# Mutations in a minibinder against a bacterial GatB/YqeY domain-containing protein

The target was a bacterial GatB/YqeY domain-containing protein.

Target sequence: MSLKDTLAEDLKTAMRAGDEVRKSTLRLLLTAITKAEVPGEDDPGAGRQTLDDNHVIAVIAGQAKQRRQSIDAFTRARREDLVQIEQAELDVLQTYLPAQLSREEIAAEARKAVDETGASSPADKGKVMPVLMKRLGDRADGRTVNEVVTELLSGSSS

Starting binder sequence: MTKEEKKELYKEVLEVAARKLERYEEVFKAMKAEGEPPASDPYAKKLYEKYSPLFKKVKKAAQ

All structures and effects on binding described here were computed, and none was measured in a laboratory.

## The first helix near the target's Lys35, Gln66 and Leu28

The first mutant was Glu26Asp, in the binder's first helix, where the glutamate formed a salt bridge with the target's Lys35. Predicted affinity for this variant stayed about the same. The shorter aspartate kept the bridge and lay against the target's Thr31 and Lys35, suggesting that either acid could serve. The starting design remained the running best.

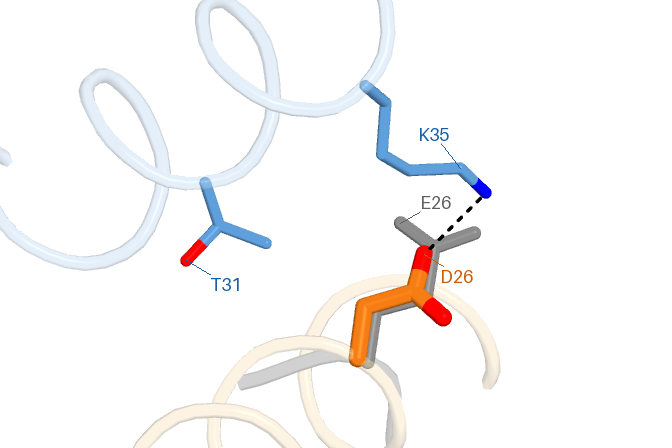
Glu26Asp beside the target's Thr31 and Lys35, with the old side chain gray, the new one orange and target residues blue. Each close-up shows one of several predicted models, with close polar atoms joined by dashes; the description keeps to bonds found in a majority of the models.

In Arg23Lys/Leu54Tyr, the arginine had hydrogen-bonded to the target's Gln66, while the second-helix leucine had only grazed the target's Arg79 and Leu82. Modelled binding improved, and the pair became the running best. Lys23 hydrogen-bonded to the target's Gln63 as well as Gln66, although it lay near the like-charged Arg67. Tyr54 had no persistent contact in this model, and neither mutation could be credited alone.

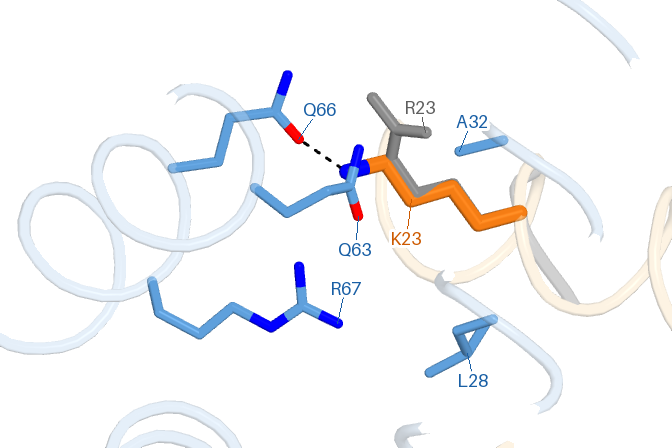
Arg23Lys with the target's Leu28, Gln63, Gln66 and Arg67.

Tyr10Glu/Lys23Arg/Val27Arg changed a tyrosine with no lasting target contact, reversed the mutation at 23, and replaced a valine resting on the target's Arg27, Leu28 and Thr31. The computed verdict was improved binding, and all were carried forward. Glu10 stayed off the interface. Arg23 gave up the target's Gln63, kept Gln66 and packed against Arg67. The binder's new Arg27 lay against the target's Leu28 and Arg27, despite the matching charge.

Elsewhere, the binder's Glu22 gained a salt bridge to the target's Lys35, and its Val16 and Tyr51 gained packing, while its Met31 and Asp41 lost contacts. A broader adjustment of the fit may have contributed.

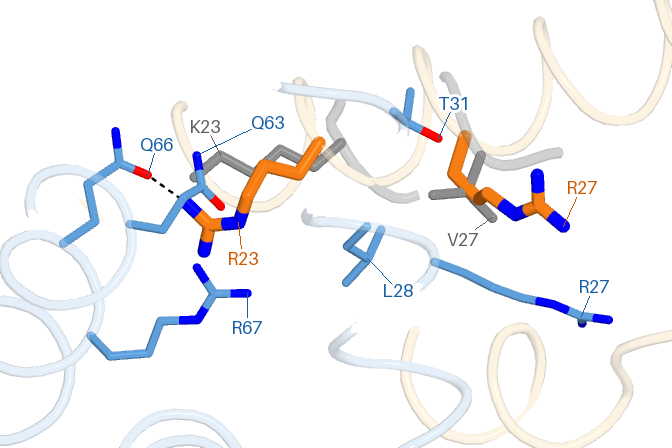
Lys23Arg and Val27Arg with the target's Arg27, Leu28, Thr31, Gln63, Gln66 and Arg67.

## Acidic positions facing the target's Arg76 and Lys35

Glu12Gln/Tyr54Val altered a glutamate that paired with the target's Arg76 near Asp72, and a tyrosine that by now rested on the target's Phe74 and Leu82. Predicted affinity was essentially unchanged, so the running best stood. Gln12 hydrogen-bonded to Arg76, and Val54 only brushed Arg79. Relief of repulsion from Asp72 may have offset the lost salt bridge and packing, or these contacts may have mattered little.

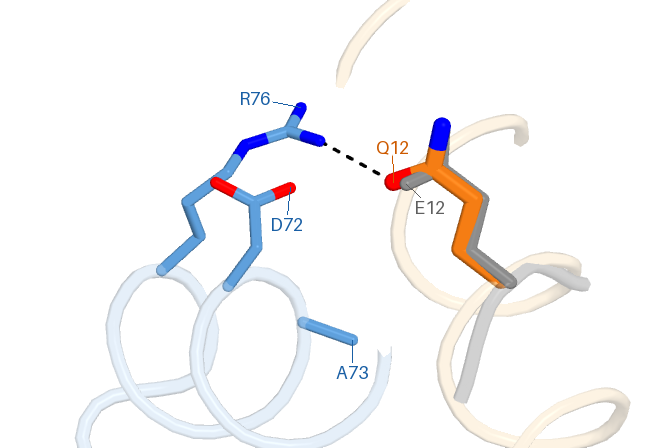
Glu12Gln with the target's Asp72, Ala73 and Arg76.

Glu22Gly removed the first-helix side chain that had recently paired with the target's Lys35. Binding worsened in the prediction, and the mutation was dropped. Gly22 made no stable target contact. The missing bridge may have contributed, as may glycine's tendency to destabilize a helix.

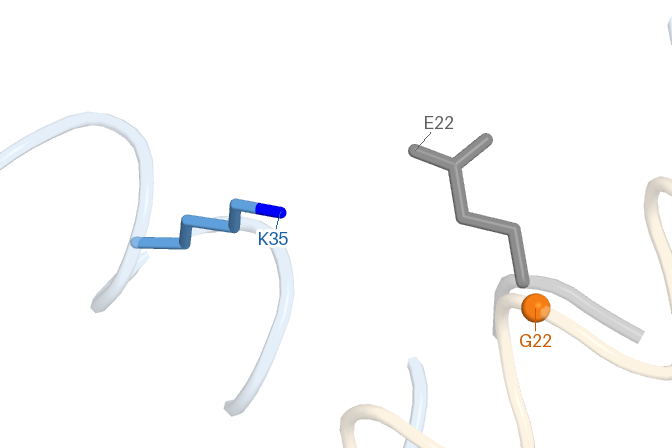
Glu22Gly opposite the target's Lys35.

## Aromatic positions and their neighbors

Tyr43Arg/Leu47Asn/Tyr54Trp changed the second helix. Tyr43 had covered the target's Glu20, Val21 and Ser24, Leu47 had touched Ile85, and Tyr54 had rested on Phe74 and Leu82. The verdict was reduced predicted binding, and the mutant was set aside.

Arg43 kept the tyrosine's partners and added a salt bridge to the target's Glu89 and hydrogen bonds to Ser24 and the Ile85 backbone. Asn47 still met Ile85, while Trp54 touched Arg79 and Leu82 but left Phe74. The added polar contacts may not have repaid the cost of placing polar groups on a hydrophobic surface, and several first-helix contacts were also lost.

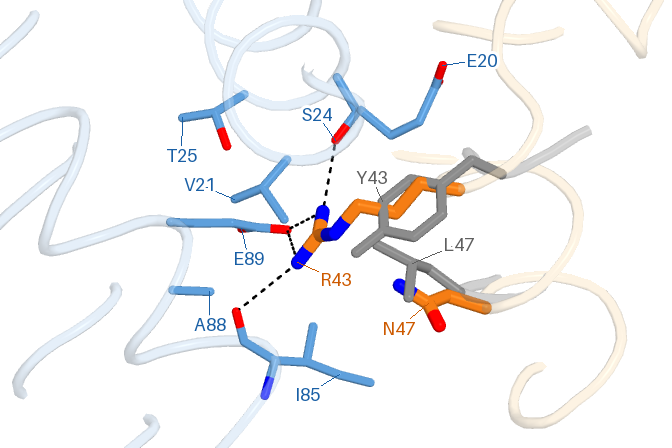
Tyr43Arg and Leu47Asn with the target's Glu20, Val21, Ser24, Ile85 and Glu89.

Glu26His/Glu36Ser/Tyr54Phe replaced an acid paired with the target's Lys35, a loop residue then without a stable contact, and the tyrosine on the target's Phe74 and Leu82. Predicted affinity went down, and none was kept. His26 hardly reached Lys35, Ser36 stayed clear of the target, and Phe54 retained only Leu82. The binder's Glu22 also lost its bridge, so leaving Lys35 without an acidic partner was a plausible cause, though not an isolated one.

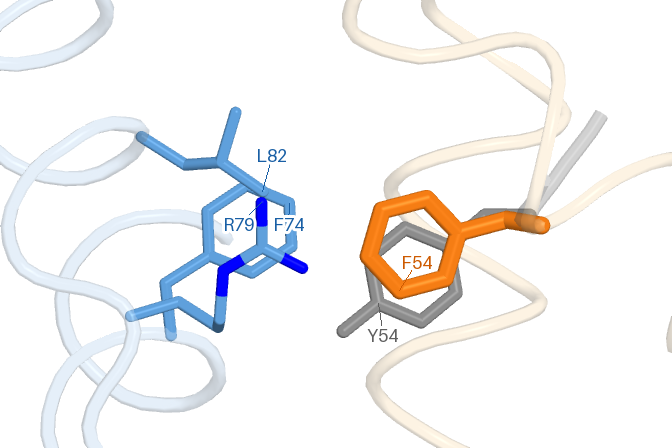
Tyr54Phe with the target's Phe74, Arg79 and Leu82.

Tyr24Phe removed the hydroxyl from a first-helix ring that only skimmed the target's Leu28 and Glu89. Modelled binding held, leaving the running best in place. Phe24 had no persistent contact, consistent with a dispensable hydroxyl. The bridge from the binder's Glu22 to the target's Lys35 vanished here too, which suggested that its loss alone had not explained the Glu22Gly result.

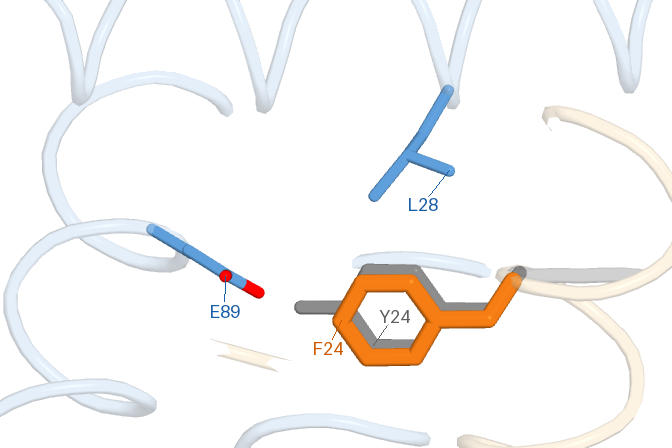
Tyr24Phe near the target's Leu28 and Glu89.

Glu12Pro/Val16Tyr/Tyr54Phe changed the partner of the target's Arg76, a valine seated against the target's Gln69, Ser70 and Phe74, and the tyrosine on Phe74 and Leu82. The computed verdict was greatly reduced binding, and the mutant was discarded. It could not be placed reliably on the target, so its contacts were unknown. Proline could have disrupted the first helix, and tyrosine could have been too bulky for the valine's site.

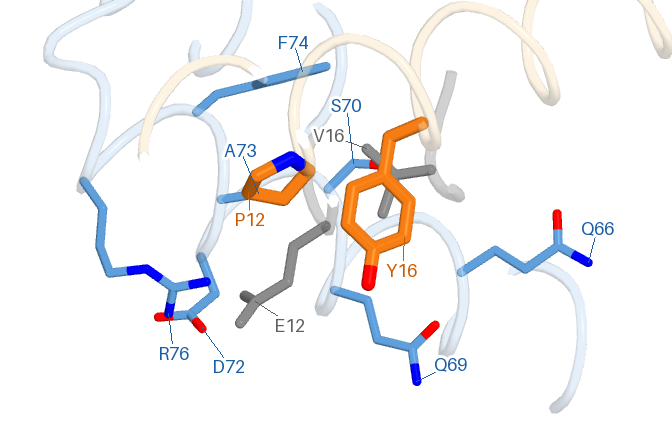
Val16Tyr and Glu12Pro with the target's Gln69, Ser70, Asp72, Ala73, Phe74 and Arg76.

## The target's Glu86 and Glu89

Lys20Arg changed a first-helix residue that formed salt bridges with the target's Glu86 and Glu89, close to Arg67. Predicted affinity went up, and this mutant became the running best. Arg20 kept the same charged partners, so no new contact explained the gain. Its broad guanidinium group may have engaged the carboxylates with better geometry than lysine's amine.

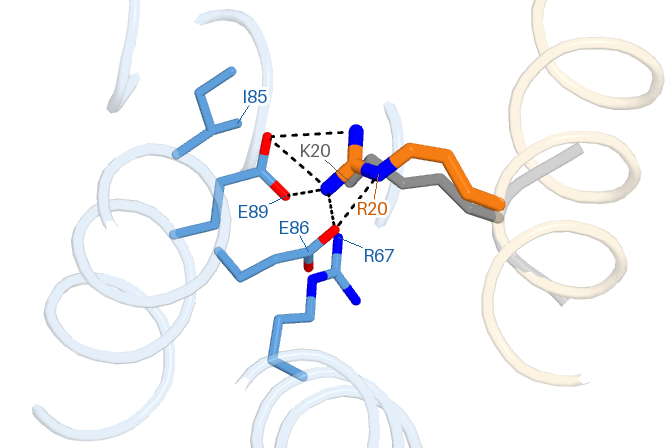
Lys20Arg with the target's Arg67, Ile85, Glu86 and Glu89.

## Packing around the target's Phe74 and Val21

In Val16Asn/Lys50His/Tyr54Gln, the valine had sat against the target's Gln69, Ser70, Ala73 and Phe74, and the lysine against Ile85. The tyrosine had covered Phe74 and Leu82 and now also hydrogen-bonded to Arg79. Modelled binding worsened sharply, and the mutations were rejected. Asn16 hydrogen-bonded to Ser70 and touched Phe74 but lost Gln69 and Ala73. His50 lost contact, and Gln54 only grazed the target's Arg79 and Asp81. The combined loss of nonpolar packing probably outweighed the new hydrogen bond.

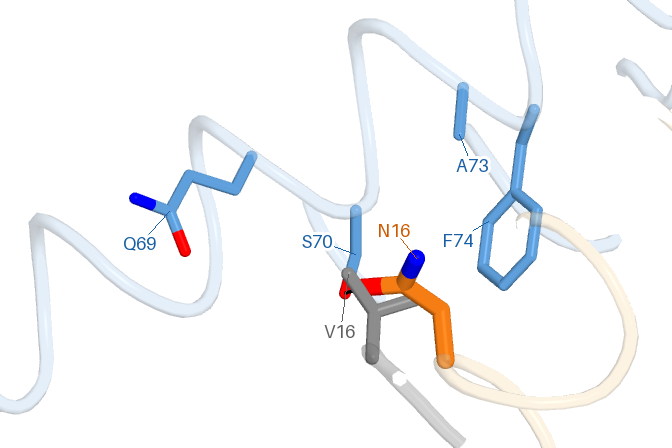
Val16Asn with the target's Gln69, Ser70, Ala73 and Phe74.

Arg19Lys/Tyr43Asp/Phe55Tyr replaced an arginine that brushed the target's Gln66, the ring over the target's Glu20, Val21 and Ser24, and a phenylalanine outside the interface. The verdict was a large fall in predicted binding, and the running best was retained. Lys19 just reached the target's Gln69, and Tyr55 made no lasting contact. Asp43 was the likeliest cause, since it lost Val21 and Ser24 and set a negative charge against Glu20.

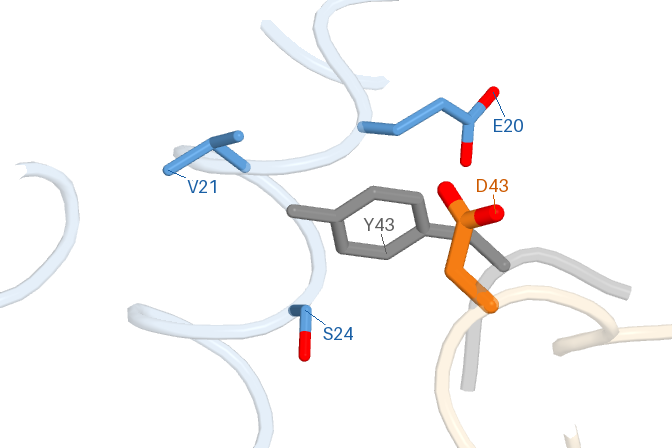
Tyr43Asp with the target's Glu20, Val21 and Ser24.

## Charged positions along the first helix

Lys7Glu/Glu26Asp reversed a charge away from the interface and again shortened the acid paired with the target's Lys35. Predicted affinity stayed about level, and the pair was not adopted. Glu7 made no stable contact, and Asp26 preserved the packing and salt bridge, again suggesting that the acid's length was unimportant.

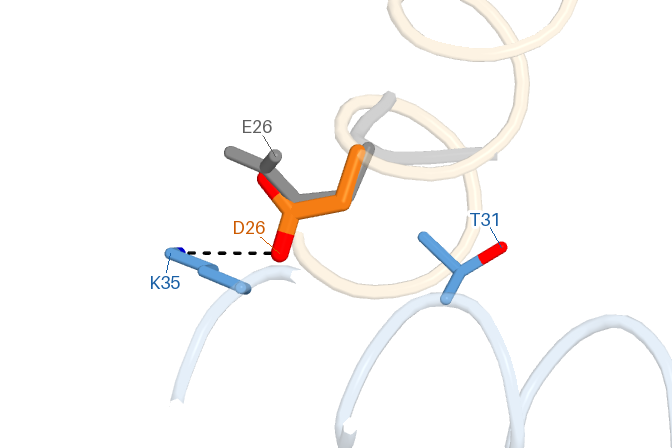
Glu26Asp with the target's Thr31 and Lys35.

Arg23Glu/Leu47Phe/Lys50Pro changed the arginine contacting the target's Gln66 and Arg67, along with second-helix residues resting on the target's Ile85. Computed binding worsened greatly, and nothing was carried forward. Glu23 traded the Gln66 hydrogen bond for a salt bridge with Arg67, Phe47 stayed on Ile85, and Pro50 touched Leu82 and Ile85 with a backbone hydrogen bond to Arg79. These contacts looked reasonable, but proline may have distorted the helix, and the binder's Val16 and Glu26 lost packing.

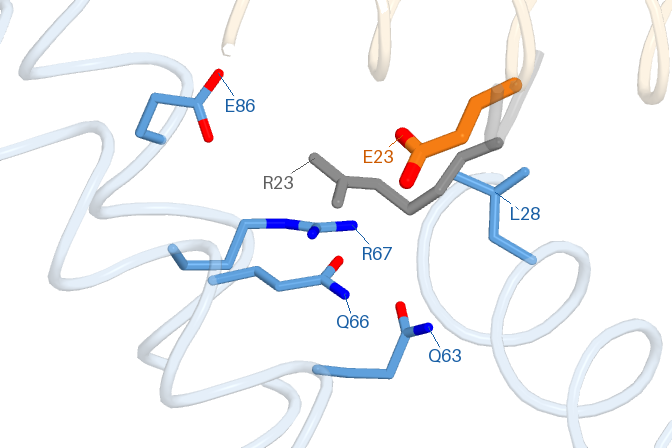
Arg23Glu with the target's Gln63, Gln66, Arg67 and Glu86.

Met1Ile/Arg27Glu/Tyr51Phe altered the noncontacting N-terminus, the binder arginine lying on the target's Arg27 and Leu28, and a tyrosine that covered the target's Phe74, Leu82 and Ile85 and hydrogen-bonded to Glu86. The modelled verdict was much weaker binding, so the running best stood. Ile1 remained uninvolved, while Glu27 kept Leu28 and exchanged packing on the target's Arg27 for a salt bridge. Phe51 kept its packing but lost the hydrogen bond, and the binder's Tyr54 lost its bond to Arg79. Either contacting mutation could have been responsible.

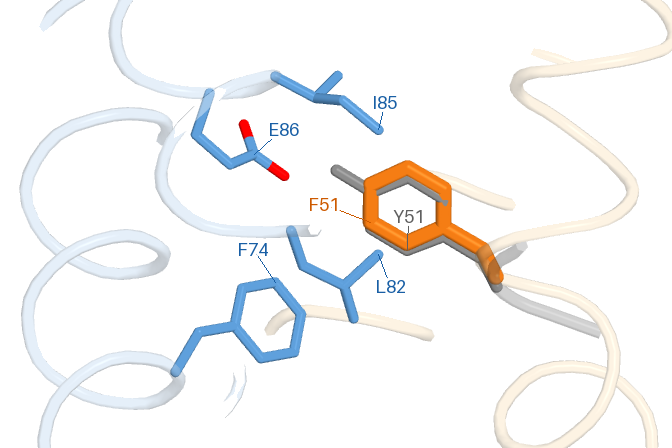
Tyr51Phe with the target's Phe74, Leu82, Ile85 and Glu86.

Arg27His changed only the binder arginine that rested on the target's Arg27 and Leu28. Predicted affinity fell steeply, and the arginine was kept. His27 touched the same residues without the like-charge pairing, so the contacts did not explain the loss. Arginine's long, flexible side chain may have fitted this surface better, which would also be consistent with the glutamate mutant.

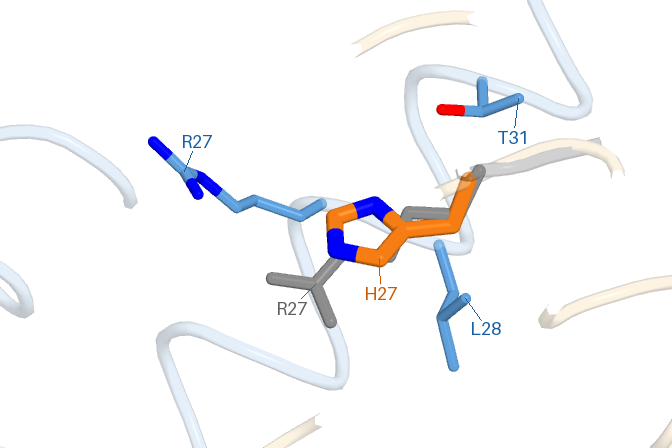
The binder's Arg27His with the target's Arg27, Leu28 and Thr31.

## Contacts with the target's Ser70, Lys35 and Ser24

Val16Ile/Glu26Asp/Tyr43Asn changed the valine against the target's Gln69, Ser70, Ala73 and Phe74, the acid at Lys35, and the ring over Glu20, Val21 and Ser24. Binding was predicted to worsen greatly, and the mutant was not kept. Ile16 retained only Ser70 and Phe74, and the binder's Val13 lost Ala73. Asn43 hydrogen-bonded to Ser24 but left Val21. Asp26 kept its bridge and had been tolerated before, which pointed to poorer packing at 16, 43 or both.

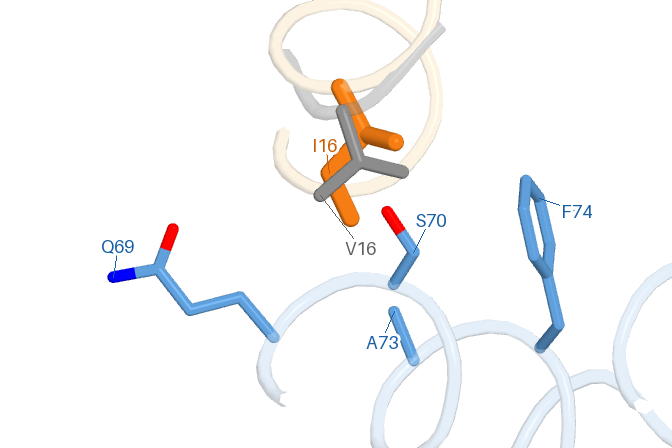
Val16Ile with the target's Gln69, Ser70, Ala73 and Phe74.

## The complete interface

The best design overall was the Lys20Arg mutant, which differed from the start by Tyr10Glu/Lys20Arg/Val27Arg/Leu54Tyr. Its predicted binding was far better than that of the starting design, and its interface was modelled with confidence.

Final binder sequence: MTKEEKKELEKEVLEVAARRLERYEERFKAMKAEGEPPASDPYAKKLYEKYSPYFKKVKKAAQ

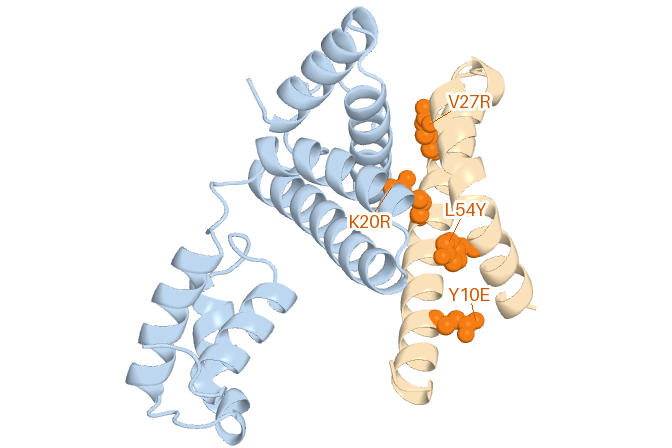
The final complex, with the target pale blue, the binder pale orange and side chains that differ from the start as orange spheres.

The predictions favored a nonpolar core, with the binder's Leu9, Val13 and Val16 around the target's Ala73 and Phe74, and its Leu47, Lys50, Tyr51 and Tyr54 across Phe74, Leu82 and Ile85. Every mutant replacing Val16, Tyr43 or Tyr51 fared worse, although always alongside other mutations. This pointed to a small hydrophobic residue at 16, an aromatic ring at 43 over the target's Val21, and a ring at 51 able to hydrogen-bond to Glu86.

The clearest preferences were for arginine over lysine at binder position 20, facing the target's Glu86 and Glu89, and for arginine over histidine at 27. Either acid suited position 26 opposite the target's Lys35, and the best design kept Arg23 against the target's Gln66. Positions 12, 24 and 54 tolerated some substitution.

The predictions argued against glycine or proline within the helices, an acid at 43 beside the target's Glu20, and trading nonpolar packing for polar contacts. An added salt bridge or hydrogen bond did not by itself signal better predicted binding.